The target was a helix-turn-helix transcriptional regulator from Streptomyces, possibly a single domain of it.

Target sequence: MFGDICDMEVAILRQLECGRSDESISRSLGVSTRTLRRYLAGMCAKLGVVTRFQLGAAAARLGLLGAVDTPDT

Starting nanobody, numbered sequentially along the chain: QVQLQESGGGLVQPGGSLRLSCAASGRTSSDYAMGWFRQAPGKGREFVASIDWSGDSTDYTDSVKGRFTISRDNAKNTMYLQMNNLKPEDTATYYCARSVGKWPTSDELVYVHWGQGTQVTVSS

Predicted complex (target, then binder):
């Protein structure tokens, strides 16, 4: 199930990790804030979590965060 | 699974030229914008150039305009960076990256697939 996290969703997660607002992320990706919220809800459903904090923690455990050359995850 | 592999780096004298290549695995790379970033030792990674999915639209950081040319050959799943009139300040590890979108952008966080990097050293 978690293998369904797509590139767009990874881009969103990494921007959230950097502290960007919904408006900034939406602008960066060329989507509305309504569309961004739909992505977030979909990710929460895929990963079985409810809050954005839980989503961030799950993303970190799956190795979806970080933009540098790091050990394989 | 997308993998990106840079090549063409090396040691060159000031004023010289190099051409970097970025080979992408998979046929879906022709649906997305791609870009070049670079990182000098002790510095953050910075945007160099990007090109749209089709190769028609490009963007460059100011310090390389007129000297660097980004291009792509979608039949070969390969992107290029022609670097002319190289200067010592161009010394860095150069990374290619694939965007989640179709259009050029300098925003590093829009790129989720990255190569391992190729070293470019411009020295006397």

All structures and changes in binding described here came from computation, not from measurement.

The nanobody with D107->W in CDR3 was predicted to bind far less avidly than the incumbent, the starting design. D107 had formed a salt bridge with target R20 and a hydrogen bond with target S28. The mutant could not be placed reliably, perhaps because a bulky, uncharged indole cannot reproduce that pairing.

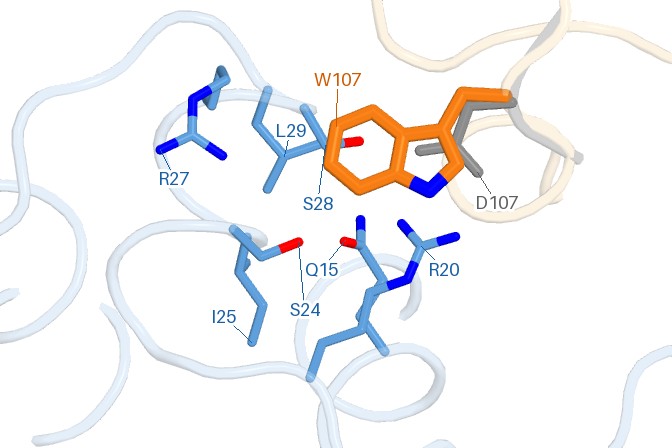
D107->W laid onto the earlier pose near target R20, S28 and L29, with the old side chain gray, the new one orange and target residues blue. The close-ups each come from a single predicted structure, whose polar contacts are dashed; only those that persist from model to model count as bonds in the text.

R98->K + V100->I, both in CDR3, was a large predicted setback. R98 had been salt-bridged to target D7, while V100 lay against the helical target residues D7, M8 and A11. Although both substitutions were conservative, no dependable binding mode emerged, and their effects could not be separated.

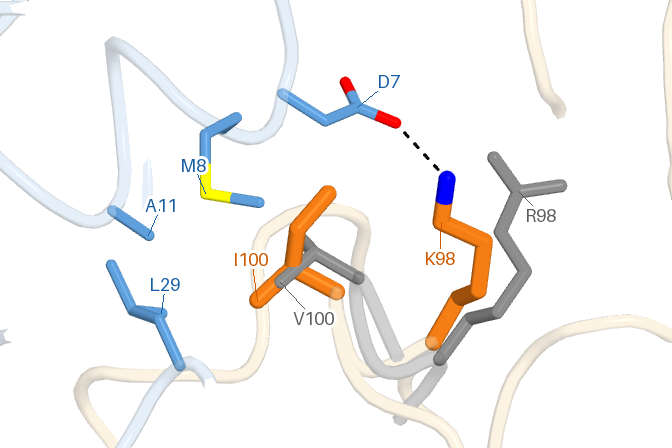
R98->K + V100->I with target D7, M8, A11 and L29.

D107->N was expected to make binding much weaker. Asparagine keeps the size of aspartate and can still form hydrogen bonds, yet the mutant's position on the target was uncertain. This pointed to the negative charge facing target R20 as the important feature.

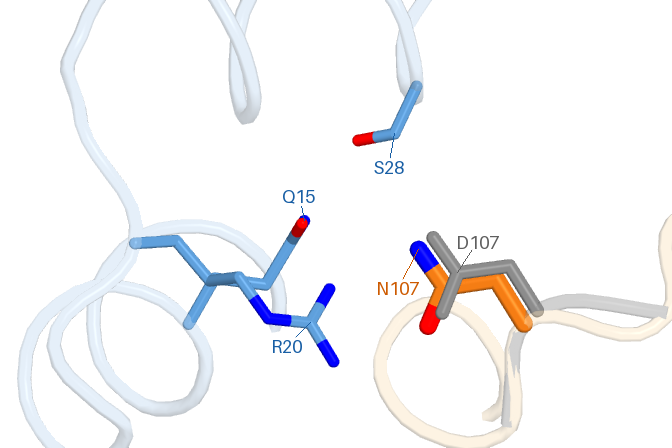
D107->N with target Q15, R20 and S28.

With R27->N + E108->Q, the nanobody was predicted to bind more avidly, and this mutant became the incumbent. CDR1 position 27 made no persistent target contact before or after. In CDR3, E108 had also lacked one, whereas Q108 rested against V68 in a target loop. A neutral amide may sit more easily beside that nonpolar residue, but neither substitution was tested alone.

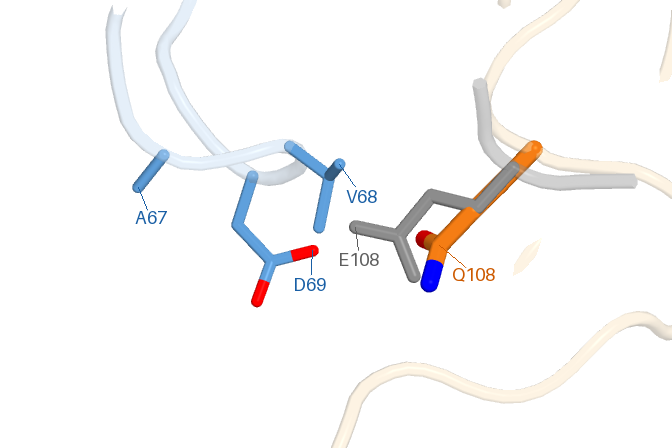
E108->Q with target A67, V68 and D69.

The computed result for D107->G + V110->L was a large setback, and the incumbent stood. Glycine removed the carboxylate that had engaged target R20 and S28, while leucine enlarged a CDR3 side chain lying against target S28 and L29. The modelled complex was unreliable, and either substitution could have contributed.

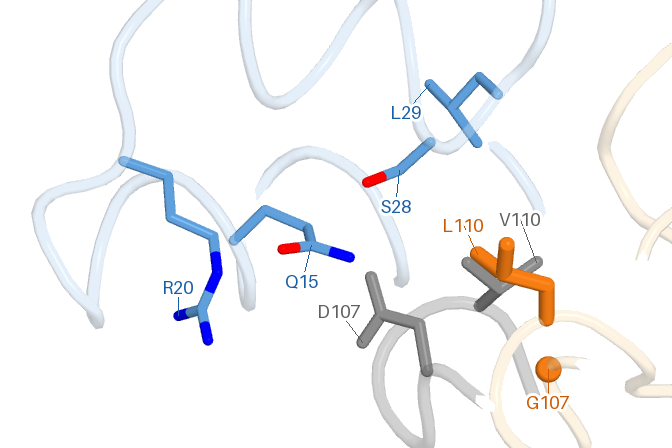
D107->G + V110->L with target Q15, R20, S28 and L29.

On the prediction for L109->V, binding became much weaker. L109 in CDR3 had nestled among target Q15, C18, R20 and V68. The mutant had no well-defined placement, suggesting that the shorter, beta-branched valine could not fill the same space despite being hydrophobic.

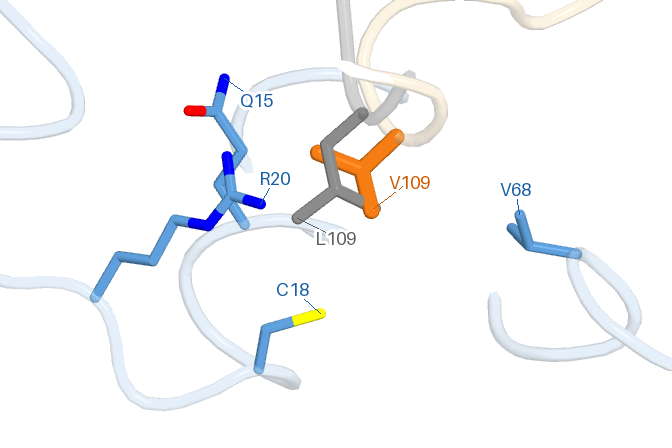
L109->V with target Q15, C18, R20 and V68.

The mutant carrying H113->R in CDR3 was expected to bind more avidly and replaced the incumbent. H113 had lain against target D7 and hydrogen-bonded to it. Arginine stayed against D7 and formed a salt bridge, joining binder R98 at that acid. The charge pairing probably outweighed the loss of both the hydrogen bond from binder D107 to target S28 and the contact of binder L109 with target V68.

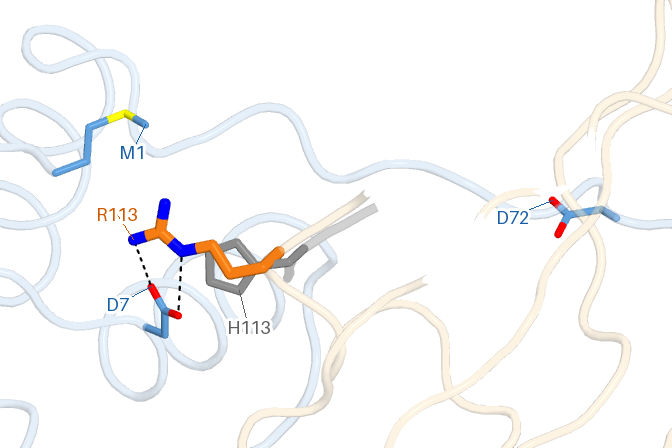
H113->R with target M1, D7 and D72.

V100->D amounted to a large predicted setback, with no trustworthy arrangement of the complex. Valine had covered target D7, M8 and A11. Aspartate would bring a negative charge onto this partly nonpolar surface and next to D7, a likely mismatch on both grounds.

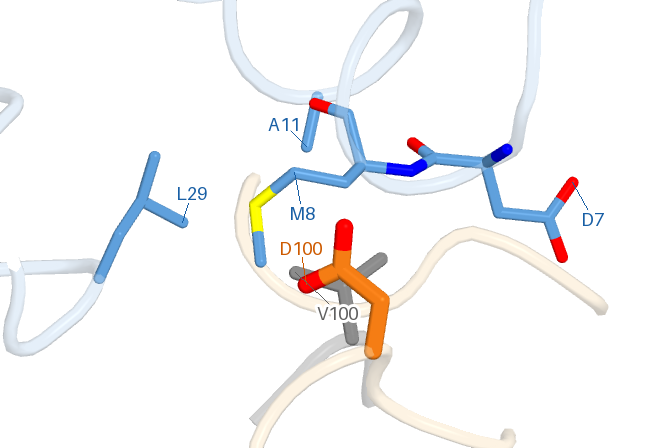
V100->D laid onto the earlier pose, with target D7, M8, A11 and L29.

S99->G in CDR3 was computed to strengthen binding and was carried forward in the new incumbent. Neither serine nor glycine touched the target consistently, but the hydrogen bond from binder D107 to target S28 returned. Glycine may have let the loop settle more favorably between R98 and V100, although direct contacts did not explain the gain.

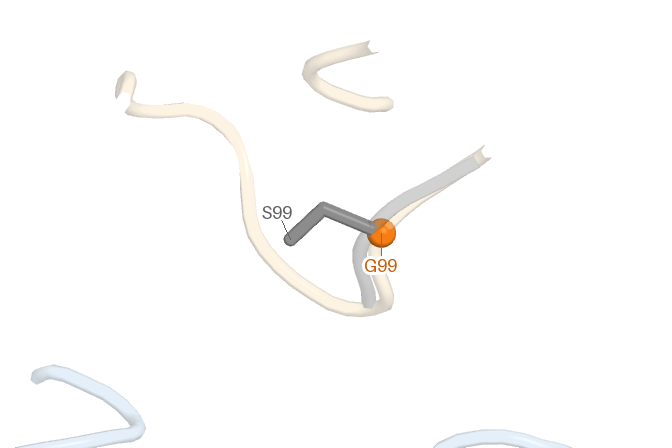
S99->G, with no target residue close enough to be drawn.

The nanobody with V100->T + R113->W was predicted to bind far less avidly than the incumbent. Threonine introduced a hydroxyl where valine had met target D7, M8 and A11, and tryptophan removed the charge that R113 had paired with D7. The mutant was not docked with any certainty, and the loss could not be assigned to one substitution.

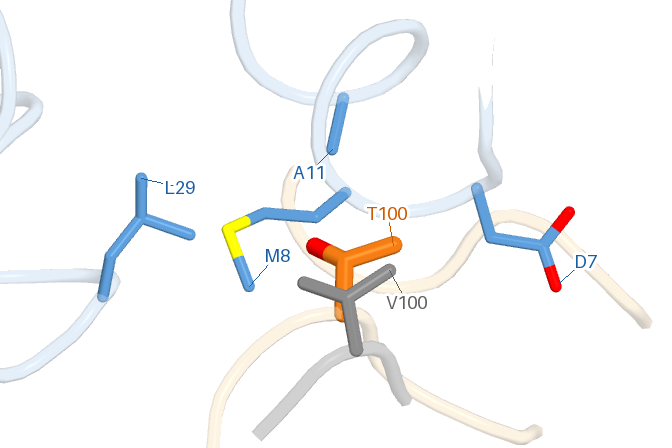
V100->T with target D7, M8, A11 and L29.

D107->G on its own was a large setback in the model. With no side chain to reach target R20 or S28, the mutant lacked a credible bound orientation. This substitution could therefore have accounted for the earlier result with D107->G + V110->L, leaving the effect of that leucine unknown.

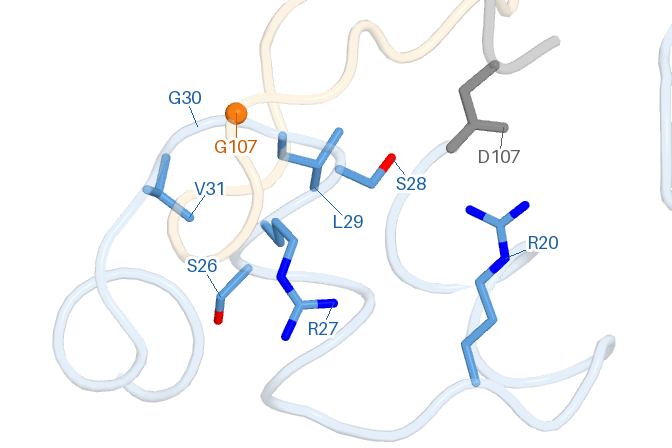
D107->G laid onto the earlier pose, with target R20, S28 and neighboring residues.

V100->A was expected to weaken binding greatly. Alanine still touched target D7 but no longer reached M8 or A11, and binder D107 lost its hydrogen bond to target S28. Nonpolar character alone thus seemed insufficient, with valine's branches needed to cover this face of the helix.

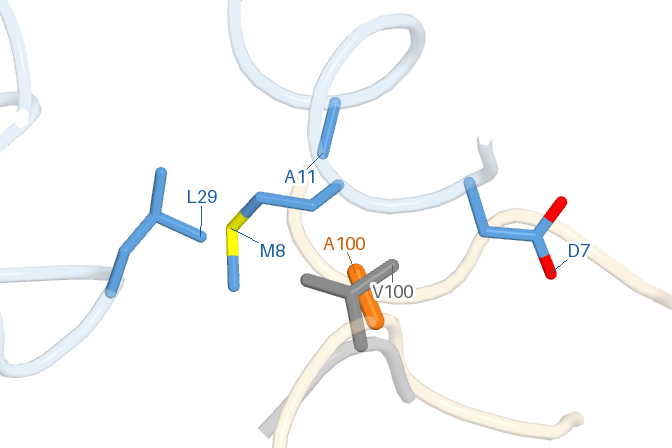
V100->A with target D7, M8, A11 and L29.

With L109->T, predicted avidity fell far below that of the incumbent, in which L109 contacted target Q15, C18, R20 and A67. The binding geometry became uncertain. Threonine shares the short, branched shape of valine and adds polarity, so it probably also left the site underfilled.

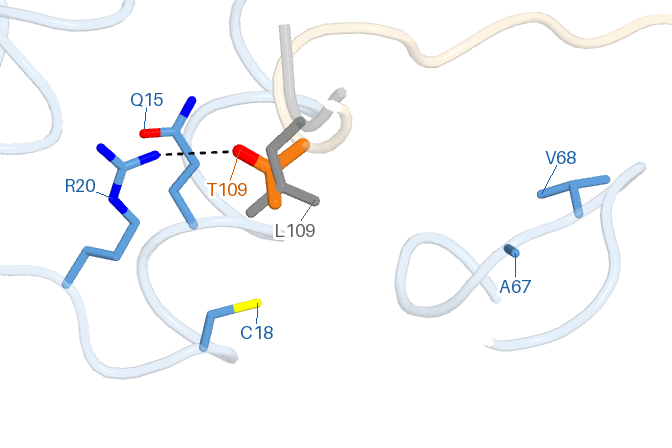
L109->T with target Q15, C18, R20, A67 and V68.

V110->S was a predicted setback, though a milder one than the preceding losses. Valine had rested against target S28. Serine instead hydrogen-bonded to that residue, including its backbone, and the backbone of binder L109 gained a hydrogen bond to target Q15. These bonds apparently did not repay the lost nonpolar contact, perhaps because the same groups can bond to water when unbound.

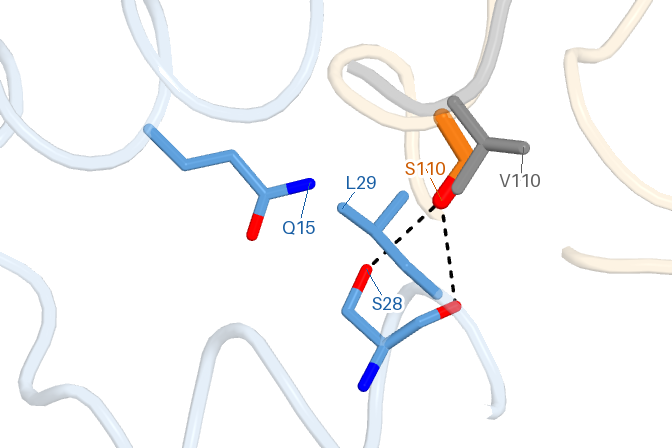
V110->S with target Q15, S28 and L29.

The calculation for L109->R indicated much weaker binding and gave no reliable complex. The substitution put a long, positively charged side chain where leucine had fitted among target Q15, C18, R20 and A67. Poor fit and repulsion from R20 were both plausible causes.

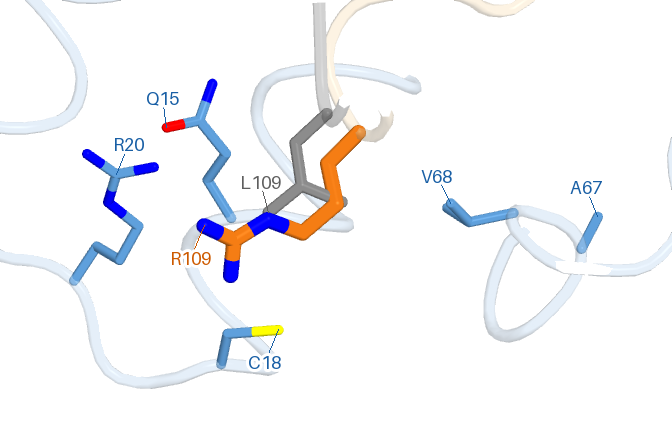
L109->R with target Q15, C18, R20, A67 and V68.

The mutant with R98->N + L109->Q was expected to bind far less avidly. Asparagine gave up the charge behind the salt bridge to target D7, and glutamine put a polar amide into leucine's site beside target C18 and A67. Its placement was unresolved, as was each substitution's share of the loss.

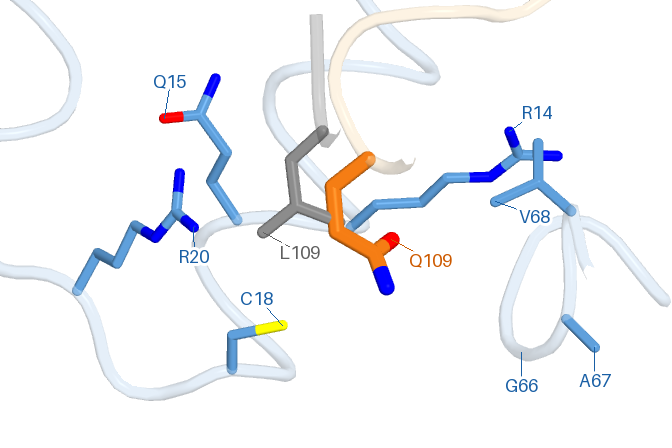
L109->Q with target Q15, C18, R20, A67 and neighboring residues.

For R98->Y + L109->F, the computed outcome was a large setback, again without a dependable docking. Tyrosine could not replace the ionic pairing with target D7. Phenylalanine stayed hydrophobic but may have been too broad for the space by target Q15, C18 and R20, a possibility that this double mutant could not establish.

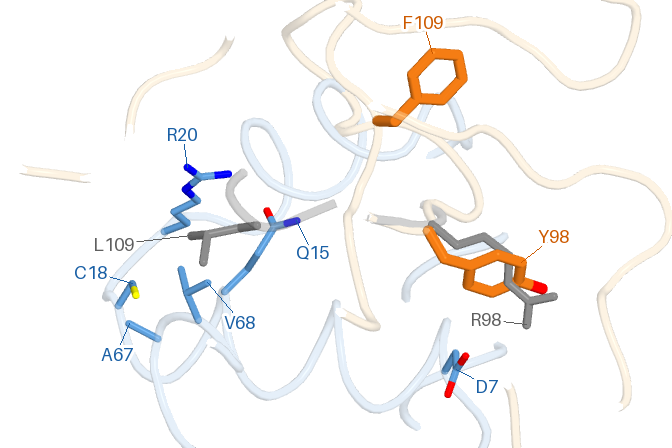
R98->Y + L109->F laid onto the earlier pose, with target D7, Q15, C18, R20, A67 and V68.

D107->Y was predicted to make binding much weaker. Tyrosine lay against target Q15, R20 and S28 and hydrogen-bonded to R20. However, the salt bridge and the hydrogen bond to S28 were gone, and binder L109 lost contact with R20. Added surface seemed a poor exchange for charge.

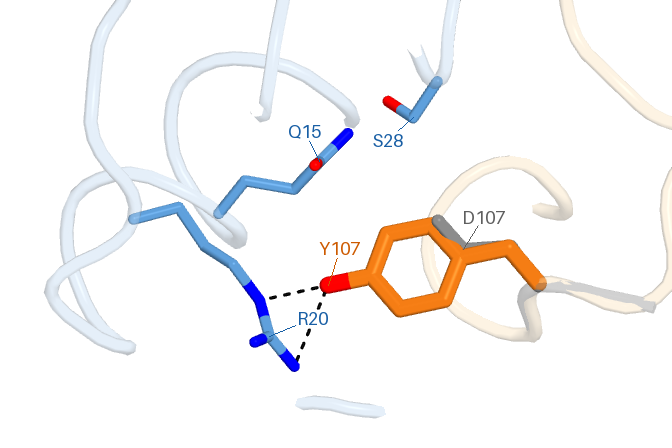
D107->Y with target Q15, R20 and S28.

The nanobody with D107->N + V110->I was modelled as binding far less avidly than the incumbent. N107 only grazed target Q15, R20 and S28, and binder L109 again lost contact with R20. I110 lay against S28 much as valine had. Given the earlier result for D107->N alone, the missing charge was the likelier cause.

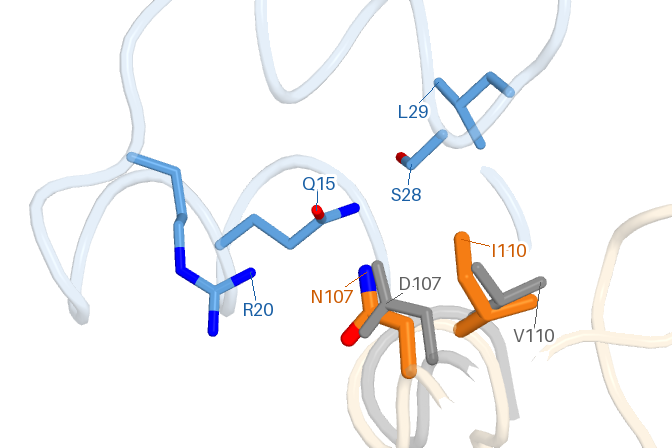
D107->N + V110->I with target Q15, R20, S28 and L29.

The best design overall carried R27->N + S99->G + E108->Q + H113->R. It was predicted to bind far better than the starting nanobody, with moderate confidence in the modelled interface.

Final sequence: QVQLQESGGGLVQPGGSLRLSCAASGNTSSDYAMGWFRQAPGKGREFVASIDWSGDSTDYTDSVKGRFTISRDNAKNTMYLQMNNLKPEDTATYYCARGVGKWPTSDQLVYVRWGQGTQVTVSS

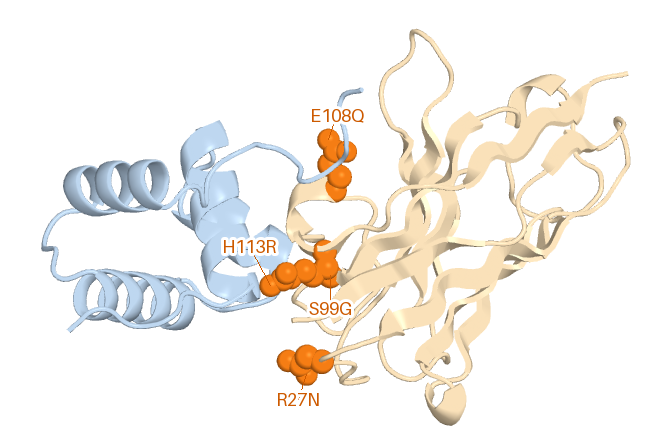
The whole final complex, with the target pale blue, the binder pale orange and side chains that differ from the start as orange spheres.

The predictions favored an interface carried by CDR3, with complementary charges at two target sites. At target R20 and S28, they favored aspartate at binder position 107, where every replacement tried was uncharged and fared far worse. At target D7, they favored arginine over histidine at binder position 113, alongside R98. Replacements of R98 all fared badly, but each came with a second substitution, so the case for keeping it rested mainly on its salt bridge.

Between those sites, the predictions favored aliphatic side chains of particular sizes. Binder V100 suited target D7, M8 and A11, and binder L109 suited target Q15, C18, R20 and A67. Binder V110 covered target S28 and outperformed serine, while binder V112, which was never varied, lay against target D7, V10 and A11. Target V68 was met by binder Q108 and the framework residues R45 and W114. Glycine was preferred to serine at binder position 99, probably for conformational reasons, and N27 and Q108 were supported only as a pair.

On these predictions, the changes to avoid were neutralizing binder position 107, shortening or charging the side chains at 100 and 109, and trading nonpolar contact at 110 for hydrogen bonds.